The target was the bacterial enzyme cobalt-precorrin-6A reductase.

Target sequence: MCASGPPGEPLPPAARSPPRDGRQHPARRRGGAAPAAPPGGSGEDGAVDRTVLVLGGTAEARRLASGLVGEPGVHVVTSLAGRVRQPLLPEGEVRVGGFGGPDALAAWLGEHGVVAVVDATHPFAARISANAAAATAAAGVPLVVLRRPGWVPEPGWTVVGSLDAAAAALPGLGERVFLTTGRGGLAAFADSDLWFLVRSIDAPTPPAPRRMETVLARGPFTVADERDLLRAHAIDVLVTKDSGGPAAKLEAARAEGVPVLVVARPPVPAEVEVVETVAGARSWVRDTVARCAPSTSSASARAIPST

Starting minibinder sequence: DELLDLLADFQWELYSMDQNSPDFDYDSPKPQKGLISEKEFDDALEKKLKEFNKQKGTNISLKEYLEKLEKKAKENQ

Predicted starting complex, target first:
């Protein structure tokens, strides 16, 4: 009834965006406070926080963790694939590294008493999301996917379901292609006779297009920078994955009249609920935790202020 | 604080390049190394901070930003 968990995702191709960071806090630091209860309060059967696992690595995950640290009855653990410097970590408890696969993740959920999982990984992290769905189903733990909305299609966009479909569509759209799809997937274009400008954070490896030039770049990218790049290389079609993130490249393509080919997100696993906002995920967590917690009033016990 | 919100969202867009790749080995408990160095990360944050400063007419340094984050983290302890 209440146990299981999740994984990770790819980066969007290049985005930058303003943000939002919250600060948030275990709102109660009220350290010297003996009192919440009267302390009096009995010392017996204090309420125990319920552990919620957030699969993180996104801005949405950070904002969710900040909201959850203030949520009564919730102990939030954010899972990250790699290390992040201390002042930049999400609020709440953080664990780093993989789980050892979906079976090990299911065991981990049981061992840590996890009552709910939020998959707040990047929309293109299909493997991790599938592992989370499998592990939570096996452990009987509720799962929700938190996923920011995709971009609203504009006139002049072509939307396809895969990189292979993108490669098939390109000859009808242009001859000089700007690929902003990130590190993976160049193999889909390896047989193309078109010319490619490939933007990547590291050097592409074969299979890759036969006619290409590489731009090794990391954001932020301004609209002006993107427009200059489109003009300098005479780009006549832009290819991107629908990350829903910062979109200077889309603004630049619009300004330059360059058609856009968008690769749609992979579907979320079947039967998994999706919420599109941090507030929605926070509400889902609150409701889910409430269904797992016994009423404190049934025992007439008050929490002890030491934990 | 508007500065903390802006830059933290930006920092997590950068970290998502490393944290949620579909190619990462989530079967391994070992923490993965990032693709972006701390210097490259700090340079990107500083560029974004310059954009913030230009928009708001401020002159906040990267050092000041990181100190604000560290102070906030200590308040939460």
């Amino acid at each position: 009834m209440c146990a299981s968990g999740p994984p990770g995702e790819p980066l969007p191709p290049a985005a930058r965006s303003p943000p939002r960071d919250g600060r948030q806090h275990p709102a109660r630091r009220r350290g010297g406070a003996a009192p919440a209860a009267p302390p009096g309060g009995s010392g017996e059967d204090g309420a125990v926080d319920r552990t919620v696992l957030v699969l993180g690595g996104t801005a949405e995950a950070r904002r969710l963790a900040s909201g959850l640290v203030g949520e009564p009855g919730v102990h939030v653990v954010t899972s990250l694939a790699g290390r992040v410097r201390q002042p930049l970590l999400p609020e709440g408890e953080v664990r780093v590294g993989g789980f050892g696969g979906p079976d090990a993740l299911a065991a981990w959920l049981g061992e840590h008493g996890v009552v709910a999982v939020v998959d707040a990984t990047h929309p293109f992290a299909a493997r991790i999301s599938a592992n989370a769905a499998a592990a939570t189903a096996a452990a009987g733990v509720p799962l929700v996917v938190l996923r920011r909305p995709g971009w609203v299609p504009e006139p002049g966009w072509t939307v396809v379901g895969s990189l292979d479909a993108a490669a098939a569509a390109l000859p009808g759209l242009g001859e000089r292609v700007f690929l902003t799809t990130g590190r993976g997937g160049l193999a889909a274009f390896a047989d193309s006779d078109l010319w490619f400008l490939v933007r990547s954070i590291d050097a592409p490896t074969p299979p890759a297009p036969r006619r290409m030039e590489t731009v090794l770049a990391r954001g932020p990218f301004t609209v002006a920078d993107e427009r200059d790049l489109l003009r300098a290389h005479a780009i006549d079609v832009l290819v991107t994955k629908d990350s829903g993130g910062p979109a200077a490249k889309l603004e630049a393509a619009r300004a330059e009249g360059v058609p856009v080919l968008v690769v749609a997100r992979p579907p979320v696993p079947a039967e998994v609920e999706v919420v599109e906002t941090v507030a929605g995920a926070r509400s889902w967590v609150r409701d889910t935790v409430a269904r797992c917690a016994p009423s404190t009033s049934s025992a007439s016990a008050r929490a002890i202020p030491s934990t | 604080d508007e500065l903390l919100d802006l830059l933290a969202d930006f920092q997590w867009e950068l970290y998502s390049m490393d944290q949620n790749s579909p190619d990462f080995d989530y079967d391994s408990p070992k923490p993965q190394k990032g693709l972006i160095s701390e210097k490259e990360f700090d340079d990107a944050l500083e560029k974004k901070l310059k954009e913030f400063n230009k928009q708001k007419g401020t002159n906040i340094s990267l050092k000041e930003y990181l100190e604000k984050l560290e102070k906030k983290a200590k308040e939460n302890q």

All structures and binding effects described here were computed, and none were measured.

The first candidate combined P31S, L35V and K72Q. In the binder's loop, P31 had rested against target R83 and V96, and L35 against target I201, while K72 in helix 3 had no lasting contact. The candidate ranked about level with the starting design, which remained the parent, the design to build on. The binder shifted, S31 only grazed target A81 and G82, and V35 and Q72 were unengaged, so the lost contacts seemed dispensable or replaceable.

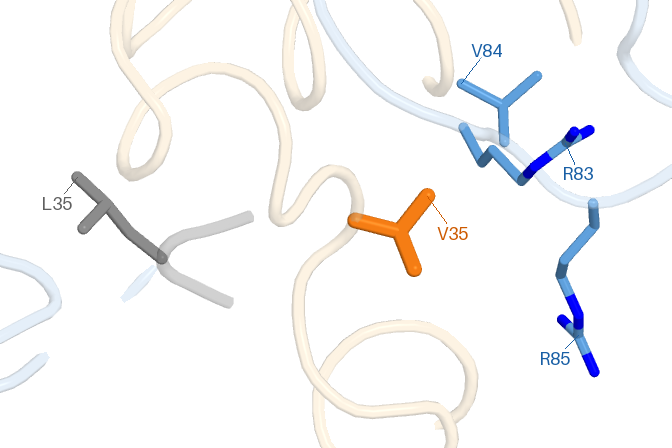
L35V near target R83, V84 and R85, with the earlier binder overlaid on the new pose (old side chain gray, new orange, target residues blue). Throughout, dashed lines are the polar contacts of just the one model drawn; the text goes by what most predictions agree on, which may be fewer bonds.

Next came Y15V, L35D and N76Y. Y15 in helix 1 had touched target V84 and L88, L35 had met target I201, and N76 in helix 3 had hydrogen-bonded to target E91. Together the mutations were predicted to weaken binding. No reliable bound structure emerged, so contacts could not show which was responsible.

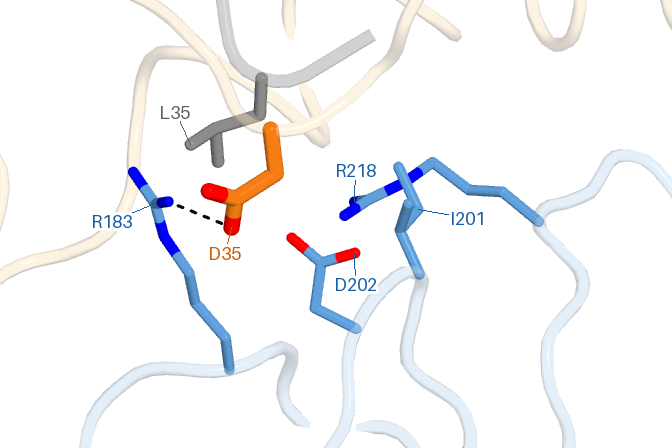
L35D with target R183, I201, D202 and R218.

K63E reversed the charge of a helix 3 residue that had no stable partner on the target. Predicted binding was essentially unchanged, and the parent was kept. The glutamate found no partner either, which probably explained why its charge mattered little.

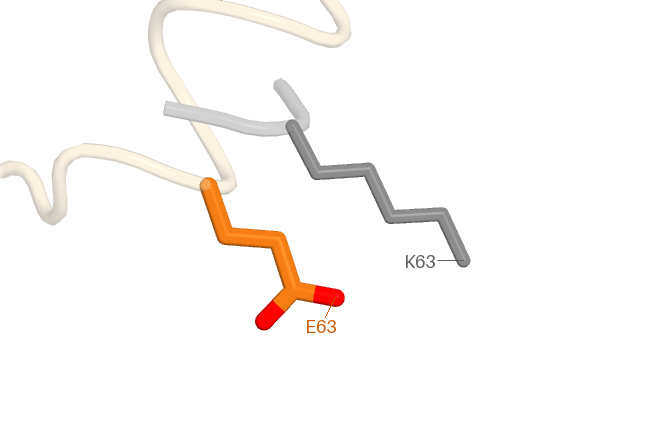
K63E, with no target residue near enough to draw.

W12T, D27H and E75Y were tried together. W12 in helix 1 had nestled among target G57, T58, A59, R62, L80, V84 and P90. Loop residue D27 had hydrogen-bonded to the backbone of target G100 and G101, while E75 in helix 3 was free. This candidate was expected to be a weaker binder. In a shifted pose, T12 reached only target T58, whereas H27 kept the bond to target G100 and added one to target N131. Losing tryptophan's broad ring was the likeliest cause, though it was not tested alone.

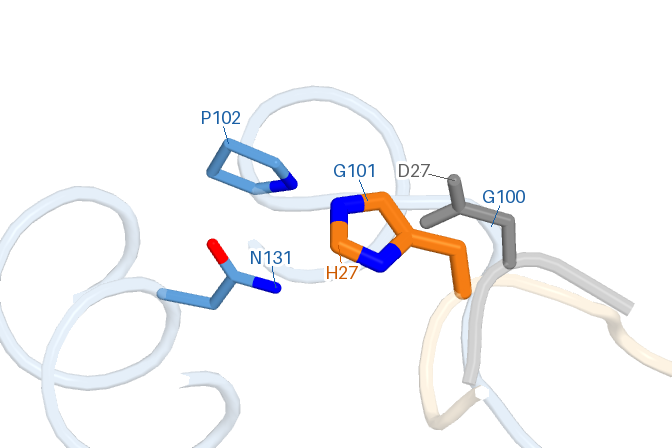
D27H beside target G100, G101, P102 and N131.

Another candidate carried F41Y in helix 2 with L66R and L69M in helix 3. F41 had leaned on target L88, and L69 on target P87 and L88, while L66 had no persistent contact. It ranked neither better nor worse and was not adopted. Of these contacts, only that between M69 and target P87 survived, suggesting that neither helix depended much on target L88.

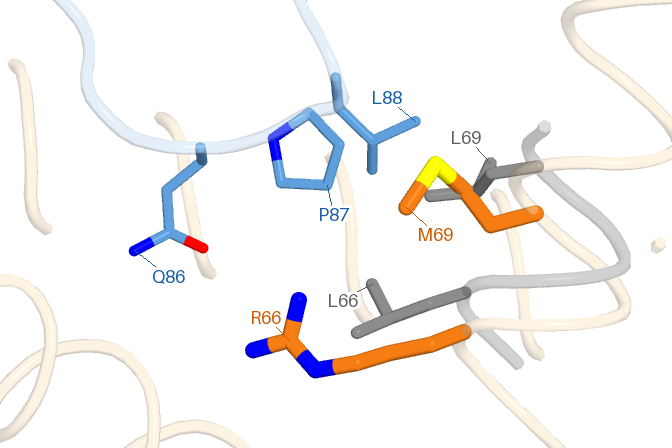
L69M and L66R near target Q86, P87 and L88.

D9F, N20D and P22S followed. D9 in helix 1 had touched target A59 and formed salt bridges with target R62 and R63. In the loop, N20 had hydrogen-bonded to the backbone of target G56 and lain against target T121 and H122, and P22 had brushed target F124. The set was expected to reduce affinity sharply, and the binder could not be placed with confidence. Phenylalanine's inability to form salt bridges was one plausible contributor.

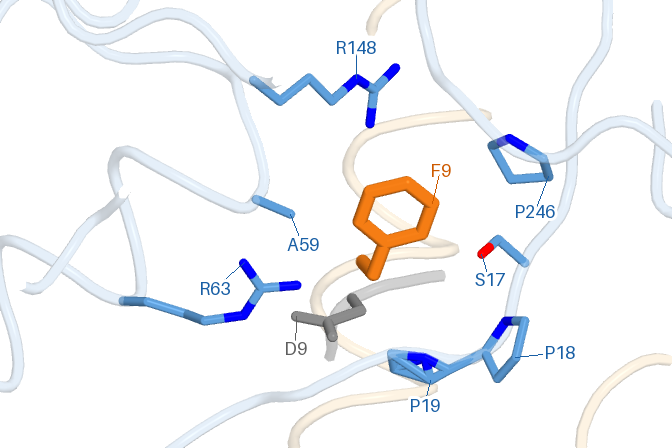
D9F overlaid on the parent's pose, near target A59, R63, R148 and P246.

D9H and N20H altered two of the same sites, joined by K47W in helix 2, where the lysine had bonded to the backbone of target P220 and paired with target D225. The candidate ranked worse. Its bound arrangement was uncertain, but removing charge pairs from both helices may have been costly.

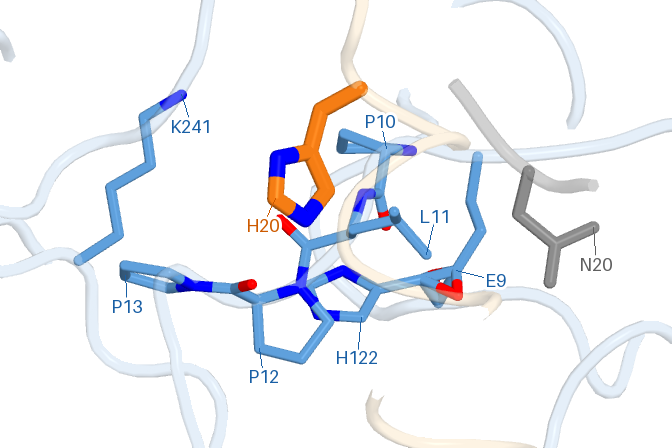
N20H superimposed on the parent's pose, with target residues including H122 and K241.

M17E, E38D and E70D changed one residue in each helix. M17 had contacted target I201, while E38 and E70 had only skimmed target R85 and P87, respectively. This combination was predicted to strengthen binding and became the parent. The binder shifted: D38 settled against target R85, E17 and D70 had no lasting contacts, and binder D5 gained a salt bridge to target R62. Better seating of acidic residues against these arginines may have helped, but no single mutation could be credited.

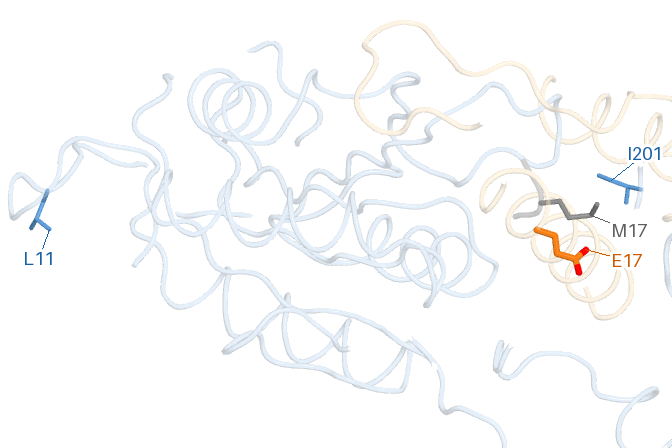
M17E with target L11 and I201.

The new parent received A8V, F10Q and L35E. In helix 1, A8 had sat against target R62 and F10 against target G219 and P220, while L35 now lay on target R183. The result ranked far worse and gave no dependable pose. Crowding at position 8 or lost hydrophobic contact at positions 10 and 35 were possible, unseparated causes.

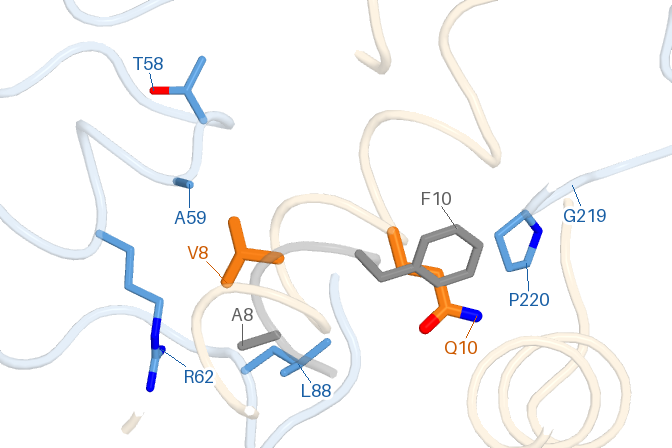
A8V and F10Q among target T58, A59, R62, L88, G219 and P220.

Y15I replaced a helix 1 tyrosine that, in this parent, touched target G57 and V84 and hydrogen-bonded to the backbone of target G82. The mutation was expected to enhance affinity and was carried forward. I15 kept only the contact with target V84, but binder E17 gained a hydrogen bond to target H122, and binder Q19 one to the backbone of target R83. The smaller hydrophobic side chain may have let its neighbors fit more closely.

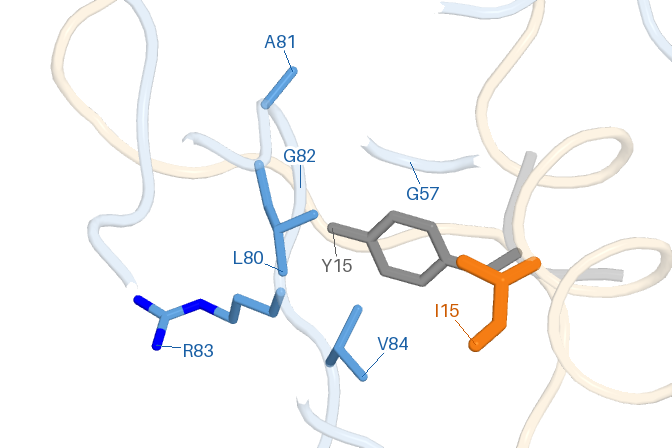
Y15I beside target G57 and the stretch from L80 to V84.

E13R reversed a charge in helix 1. E13 had formed a salt bridge with target R148 and touched target P246, although it also lay near the like-charged target E60. A much weaker binder was expected. R13 put a positive charge beside target R148, apparently turning attraction into repulsion.

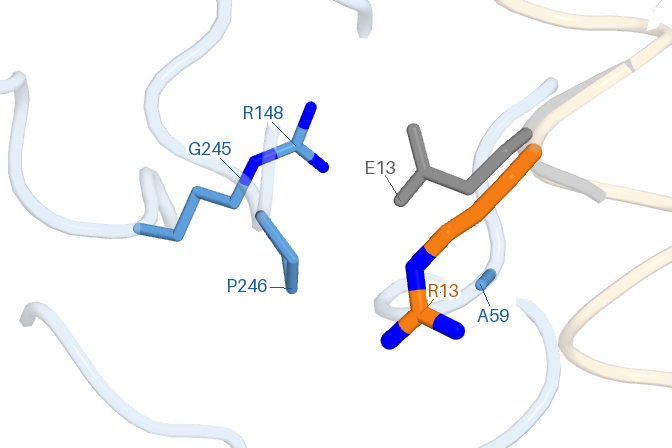
E13R near target A59, R148, G245 and P246.

At the end of helix 1, Q19F replaced a glutamine that rested on target G82 and hydrogen-bonded to the backbone of target R83. It was predicted to weaken binding greatly. The ring touched target G57, A81 and G82 but could not supply that bond, and binder E17 and N20 lost their hydrogen bonds to target H122. Added bulk seemed a poor substitute for this polar network.

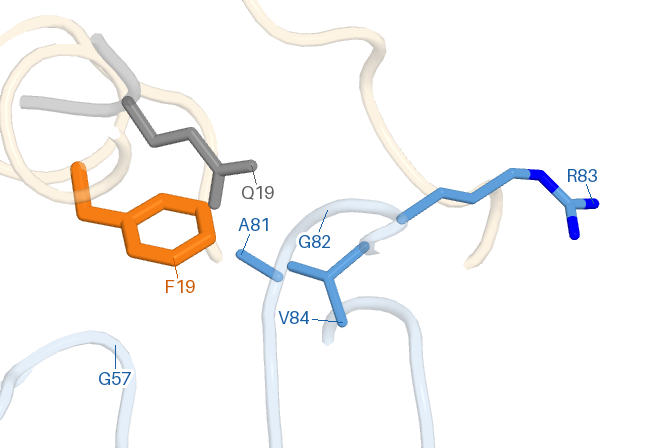
Q19F with target G57, A81, G82, R83 and V84.

W12V, Y26V and D27L came as a set. W12 had filled its pocket between target T58 and V84, and loop residue Y26 had covered target A81, A125 and I128. D27 had engaged target G100, R127 and N131. This candidate ranked far below the parent. No trustworthy placement was found, though shrinking both aromatic residues and removing the charge facing target R127 could each have contributed.

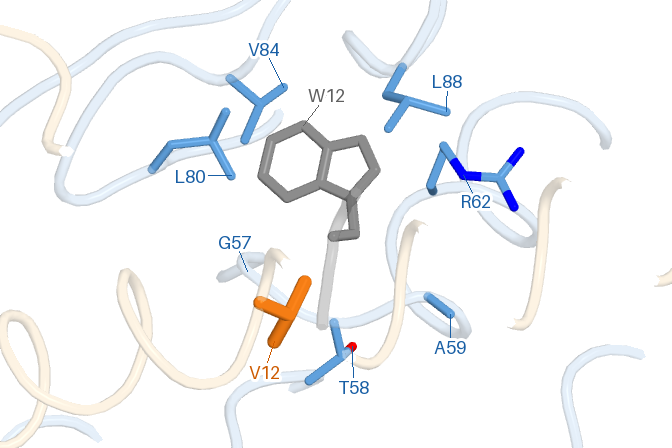
W12V amid target G57, T58, A59, R62, L80, V84 and L88.

P31E and G34E in the loop were combined with N76Q. P31 had lain against target V96 and G97, G34 had been unengaged, and N76 had bonded to target E91. The mutations were expected to reduce affinity. E31 and Q76 held no stable contacts, E34 scarcely reached target R83, and the binder moved, lifting its I15 off target V84. The penalty may have reflected this wider rearrangement.

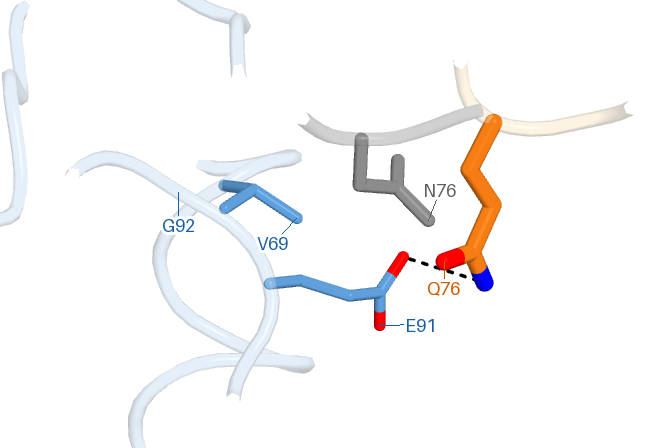
N76Q near target V69, E91 and G92.

L69F enlarged a helix 3 residue that touched target P87. The candidate ranked worse, even though F69 reached both target P87 and L88. Its own contacts did not explain this, but the loss of salt bridges from binder D25 to target R127 and from binder D38 to target R85 may have.

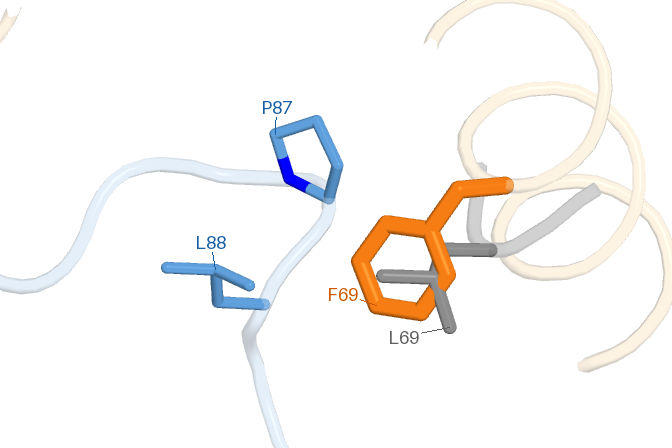
L69F beside target P87 and L88.

E13N put a shorter, neutral side chain in place of the glutamate that engaged target R148 and P246. Binding was predicted to weaken markedly. N13 made only glancing contact with target A59 and R148. Taken with E13R, this suggested that losing the salt bridge was costly even without added repulsion.

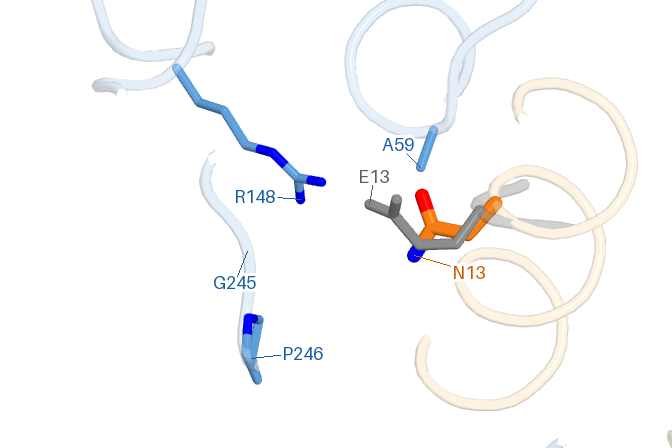
E13N with target A59, R148, G245 and P246.

S16L changed a small helix 1 residue that lightly touched target G57, T58 and H122. The candidate was expected to be a far weaker binder, and no convincing complex was obtained. The serine probably occupied a space too tight for leucine, so light contact need not have meant spare room.

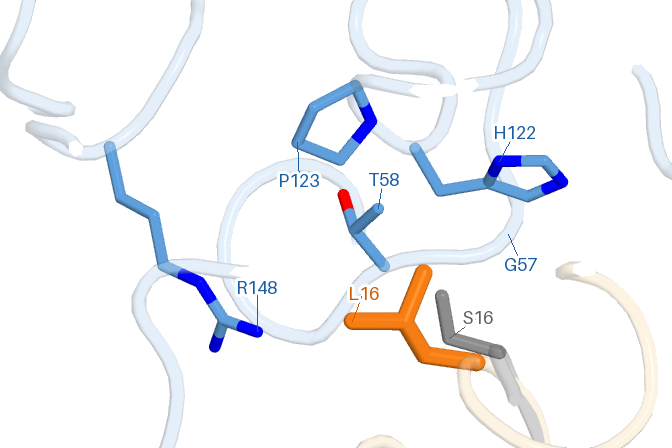
S16L among target G57, T58, H122, P123 and R148.

The best design overall carried Y15I, M17E, E38D and E70D. It ranked far better than the starting design, with a confidently predicted interface.

Final sequence: DELLDLLADFQWELISEDQNSPDFDYDSPKPQKGLISDKEFDDALEKKLKEFNKQKGTNISLKEYLEKLDKKAKENQ

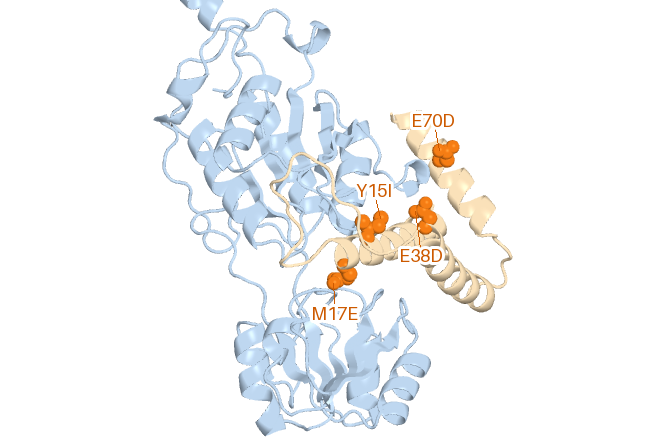
The whole final complex, with the target pale blue, the binder pale orange and the mutated side chains as orange spheres.

The predictions favored a binder anchored by helix 1. Single mutations gave the clearest guidance: an acidic residue at position 13 facing target R148, a compact hydrophobic one at 15 against target V84, a small one at 16, and a hydrogen-bonding one at 19. Combined mutations suggested, less firmly, keeping tryptophan at 12 in its pocket and aspartate at 9 beside target R62 and R63. Beyond that helix, the favored design laid its aromatic Y26 against target A81, A125 and I128, paired its D25 and D27 with target R127, and set its D38 and D42 against target R85.

The changes to avoid were neutralizing or reversing the charge at binder position 13, adding hydrophobic bulk at 16, 19 or 69, and probably shrinking W12. Overall, the modelled target preferred acidic side chains opposite its arginines, preserved hydrogen bonds to its loops, and hydrophobic side chains sized to the space available.